Biochemist: The target is a DUF4878 domain-containing protein from Prevotella amnii: MYRHHKTAFFIAALLLTMLTNCGTNNNKASKYEQEAAKKAQYYYEQLLKGHYTYCIKGEFRSQHLPVSYQKQLKLNLEKFSKARFKDQAKIDSITISNTSALTKDSIVNVYLVLHRANKTKDQIIARMIKYKNRWLML

The starting minibinder is: MITPKELEDLSNESLDLVVELADKGKIKTSEEAEEEVIKYFREKGVSEEDIEIILLAVRRVLHLMLPQ

All structures here are models, so every effect on binding is a prediction, not a measurement.

What do the binder mutations E49K and V61F together mean for target engagement?

Structural biologist: Probably no change in predicted engagement, so neither is kept. Both sit in helix 3, where position 49 makes no lasting target contact with either charge. V61 rests against target F80 and S81; phenylalanine also reaches L77 and F85, without evident benefit.

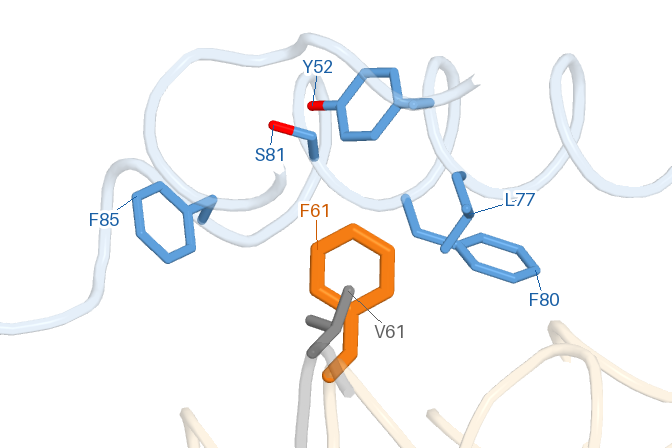
V61F beside target L77, F80, S81 and F85, with the old side chain gray, the new one orange and target residues blue. Here and below, any dashes link polar atoms that lie close in one sampled model; only those that persist from model to model count as bonds in the text.

Biochemist: Does P67K weaken or strengthen binding?

Structural biologist: Neither; predicted binding is steady, and proline stays. In the binder's tail it only grazes target D122, and lysine finds no stable partner despite that nearby negative charge.

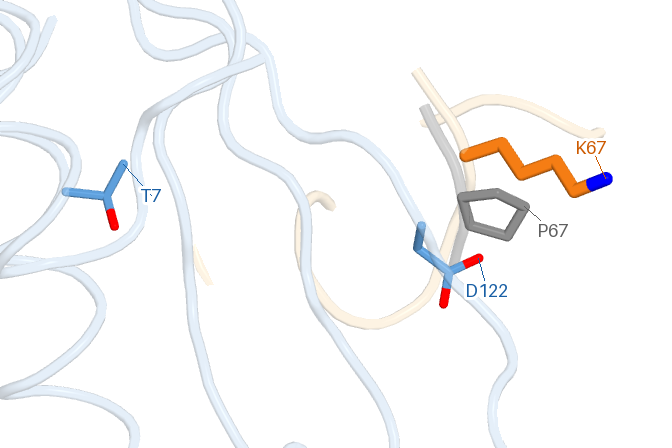
P67K with target T7 and D122.

Biochemist: Is complex formation favoured or disfavoured by N12D?

Structural biologist: Favoured in the models, making this the best design so far. The helix 1 asparagine hydrogen-bonds to target K79. Aspartate, similar in size but charged, forms a salt bridge there and touches target F80, while binder D16 gains a bridge to target R84. Better charge pairing plausibly explains the gain.

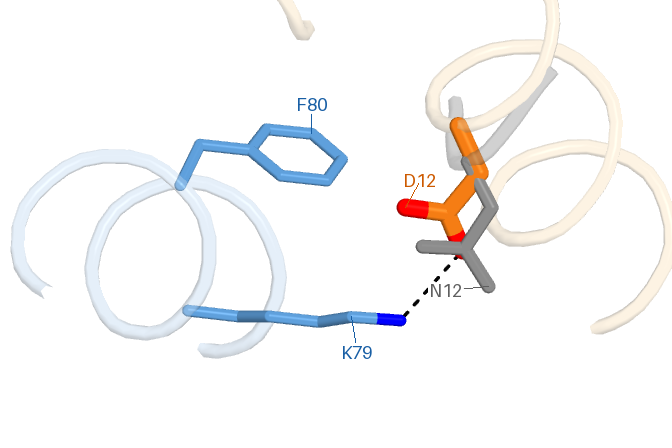
N12D with target K79 and F80.

Biochemist: What do you predict for engagement with H63T?

Structural biologist: Stronger engagement is expected, so it is carried forward with N12D. The helix 3 histidine touches and hydrogen-bonds to target Y44. Threonine gives up that bond but sits against both Y44 and target I124. A compact, branched side chain may fit this largely nonpolar patch better.

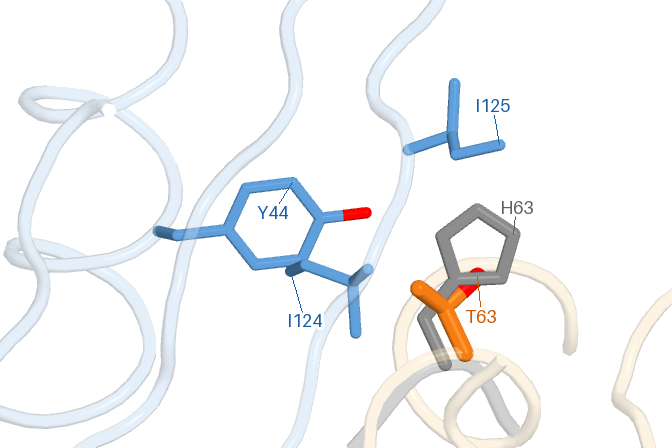
H63T with target Y44, I124 and I125.

Biochemist: Does P4L strengthen or weaken binding?

Structural biologist: Neither, by prediction, so the best design so far stands. Proline at the start of helix 1 meets target S68, Y69 and Q72. Leucine retains the first two, and its extra hydrophobic surface brings no apparent advantage.

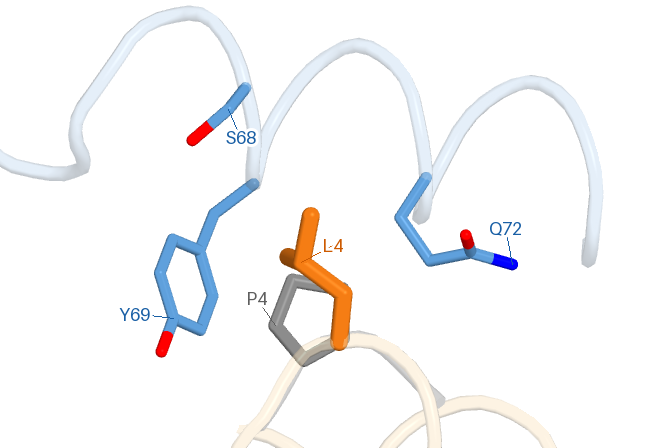
P4L with target S68, Y69 and Q72.

Biochemist: Does M1I favour or disfavour the complex?

Structural biologist: Neither; modelled formation is unaffected, and methionine stays. It lies against target Y69 at the binder's N terminus, whereas isoleucine hardly reaches that ring. This contact seems to contribute little.

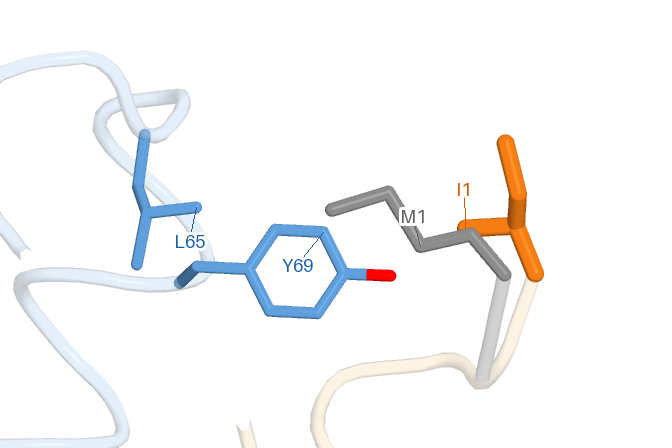
M1I with target L65 and Y69.

Biochemist: What is the consequence of L7F for engagement?

Structural biologist: Much weaker predicted engagement, so leucine stays. In helix 1 it contacts target Q72, and phenylalanine touches both Q72 and L73. The contacts don't explain the drop, though a rigid ring may be hard to accommodate against this target helix.

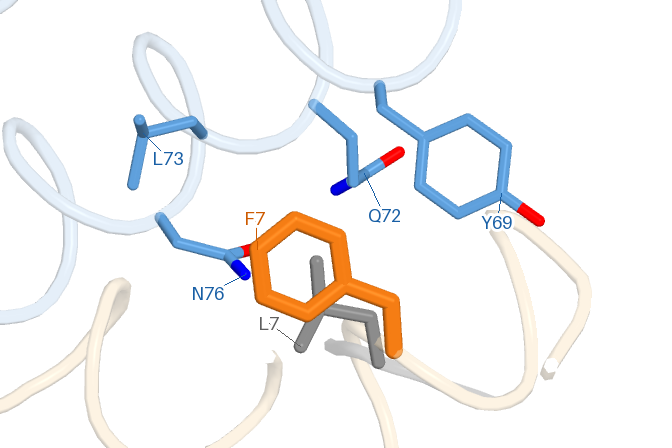
L7F with target Y69, Q72, L73 and N76.

Biochemist: Do D16E and V19I together weaken or strengthen binding?

Structural biologist: Neither; computed binding holds steady, and the pair is dropped. Both are in helix 1, near target R84. Glutamate loses aspartate's salt bridge to that arginine, while isoleucine settles against it where valine only brushed it. The effects could cancel, or both could be small.

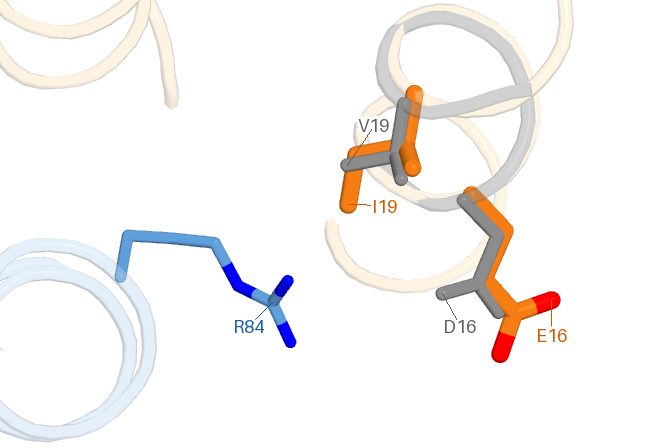
V19I and D16E with target R84.

Biochemist: Is complex formation favoured or disfavoured by P4L with A57S?

Structural biologist: Favoured, the predictions say, and both join the best design so far. Leucine again touches target S68 and Y69 and loses Q72. In helix 3, alanine only skims target L73, N76 and F80, whereas serine's small hydroxyl hydrogen-bonds to N76. Since P4L alone makes little difference, A57S appears to supply the gain, at least alongside that leucine.

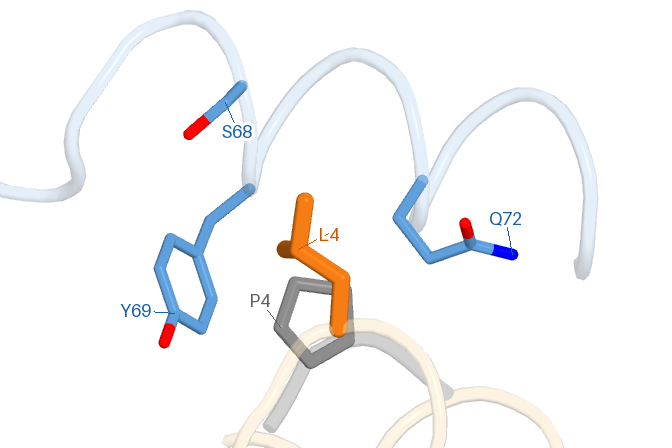
P4L in the paired variant, with target S68, Y69 and Q72.

Biochemist: What should S11Y do to engagement?

Structural biologist: Engagement is predicted to be far weaker, so serine stays. This helix 1 residue lies against target F80. Tyrosine instead contacts target N76 and hydrogen-bonds to its backbone, while binder S57 loses its own bond to N76. Binder D12 and L15 also lose contact with target F80 and R84, respectively. The large ring probably disturbs its neighbours' fit.

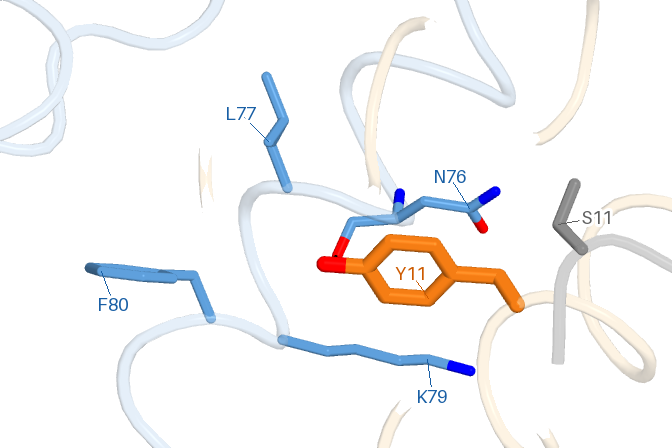
S11Y with target N76, L77, K79 and F80.

Biochemist: Does R60Q weaken or strengthen binding?

Structural biologist: Neither; it's steady in the models, and arginine is retained. From helix 3, arginine forms a salt bridge with target E59, hydrogen-bonds to Y44 and the L138 backbone, and lies against Y44 and M137. Glutamine instead hydrogen-bonds to target E59 and the C55 backbone and touches L77 and M137, which may compensate.

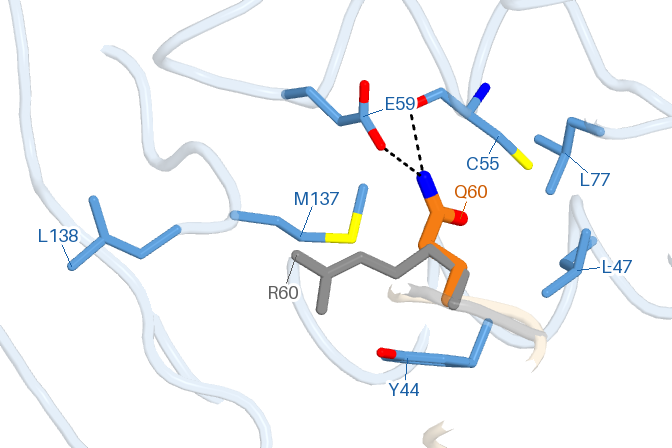
R60Q with target Y44, C55, E59, L77, M137 and L138.

Biochemist: Do V58I and M65L favour or disfavour the complex?

Structural biologist: Neither; predicted formation is unaffected, so both are left behind. Position 58 meets target F80 with either side chain. At the end of helix 3, leucine keeps methionine's contact with target R84 and adds F85. These conservative hydrophobic swaps seem merely tolerated.

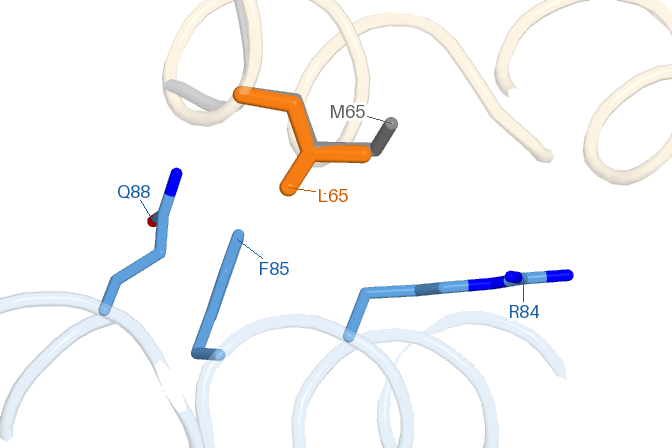
M65L with target R84, F85 and Q88.

Biochemist: What do you expect for engagement with E52Q and R60F?

Structural biologist: Far weaker computed engagement, and neither is kept. In helix 3, glutamine loses E52's salt bridge to target R61. Phenylalanine replaces arginine's polar bonds with packing against target C55, E59, L73, L77 and M137, and the binder shifts on the target. Lost charge pairing, ring bulk or both could be responsible; this variant cannot separate them.

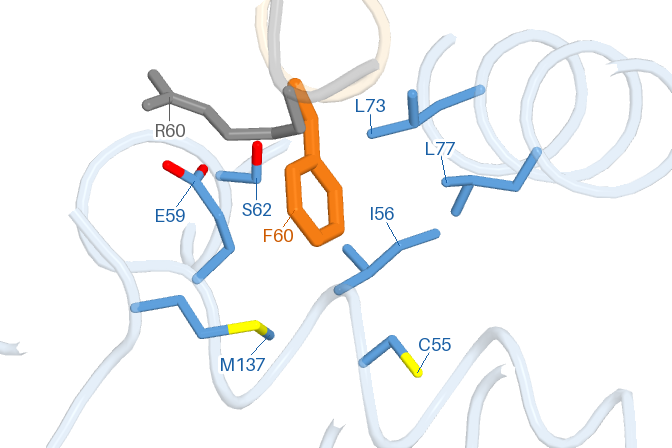
R60F with target C55, E59, L73, L77 and M137, the old binder superimposed on the new pose.

Biochemist: Does T3K strengthen or weaken binding?

Structural biologist: Neither; expected binding is about the same, and threonine stays. In the N-terminal loop, both side chains only graze target Y69, and the added charge finds no partner.

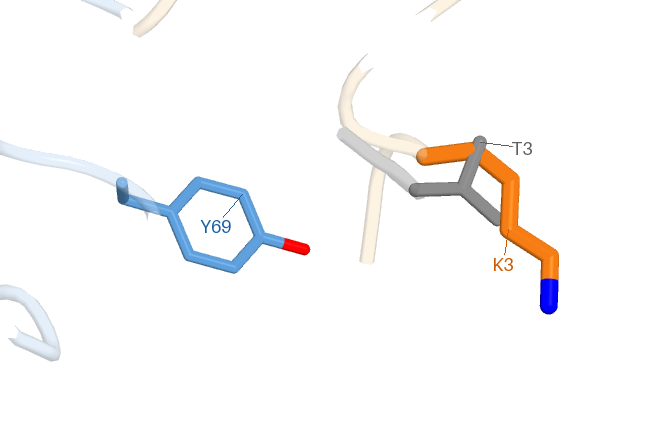
T3K with target Y69.

Biochemist: Is complex formation favoured or disfavoured by M1L with V61Y?

Structural biologist: Disfavoured in the models, so both are dropped. Leucine preserves methionine's contact with target Y69. Binder V61 now rests against target F80, R84 and F85; tyrosine trades R84 for S81 and hydrogen-bonds to its backbone. Binder S11 and D12 also come away from target F80. Given the earlier tolerance of phenylalanine, the hydroxyl may be awkward here, but the surrounding design differs and M1L could contribute.

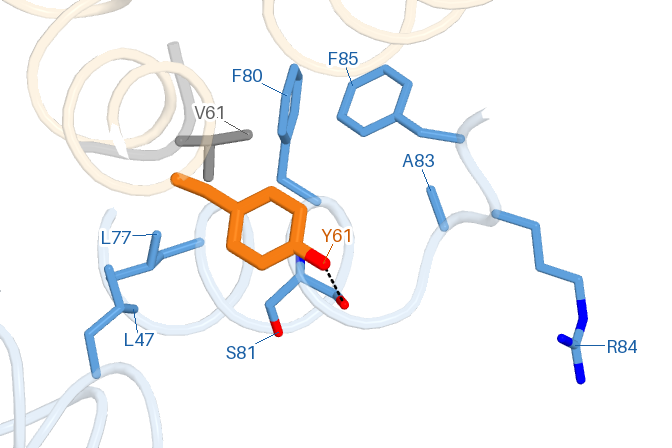
V61Y with target L77, F80, S81, R84 and F85.

Biochemist: What does R60L mean for engagement?

Structural biologist: Probably no change in modelled engagement, so arginine remains. Leucine loses the salt bridge and hydrogen bonds but nestles against target Y44, C55, L77 and M137. Nonpolar packing can apparently stand in for the polar network.

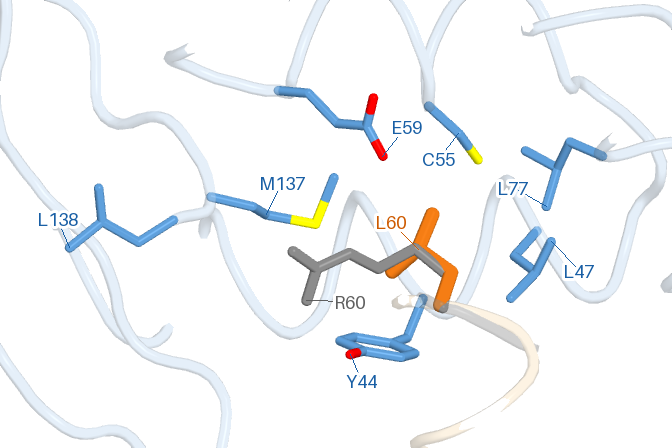
R60L with target Y44, C55, E59, L77 and M137.

Biochemist: Which design is best overall?

Structural biologist: The one carrying P4L, N12D, A57S and H63T. It is predicted to bind far better than the start, with a confidently modelled interface: MITLKELEDLSDESLDLVVELADKGKIKTSEEAEEEVIKYFREKGVSEEDIEIILLSVRRVLTLMLPQ

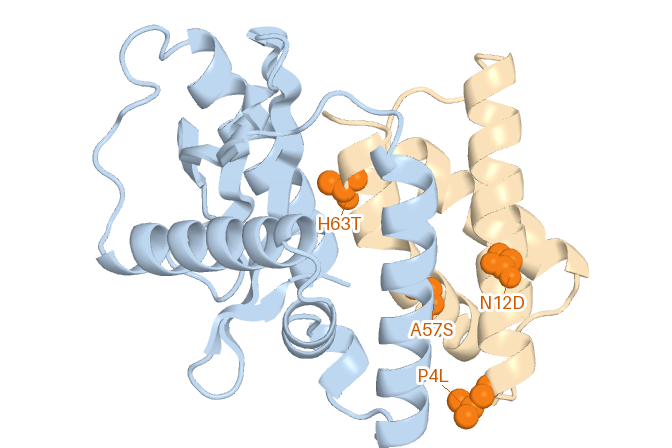
The final complex, with the target pale blue, the binder pale orange and side chains that differ from the start as orange spheres.

Biochemist: What does this target want from a binder?

Structural biologist: The predictions favour an interface carried by binder helices 1 and 3. They prefer aspartate at 12 beside target K79, a small hydroxyl at 57 for target N76, and compact threonine at 63 against target Y44 and I124. Binder L15, V58 and V61 supply hydrophobic packing around target F80. Binder L56 and L64 also sit in the interface, though no variant probes them.

Position 60 accepts arginine, glutamine or leucine, and the single changes near the binder's ends matter little. The models favour keeping leucine at 7 and serine at 11, avoiding aromatic bulk at both, and avoiding the pairs E52Q with R60F and M1L with V61Y. Overall, they reward modest side chains matched to nearby target chemistry over larger ones that simply touch more.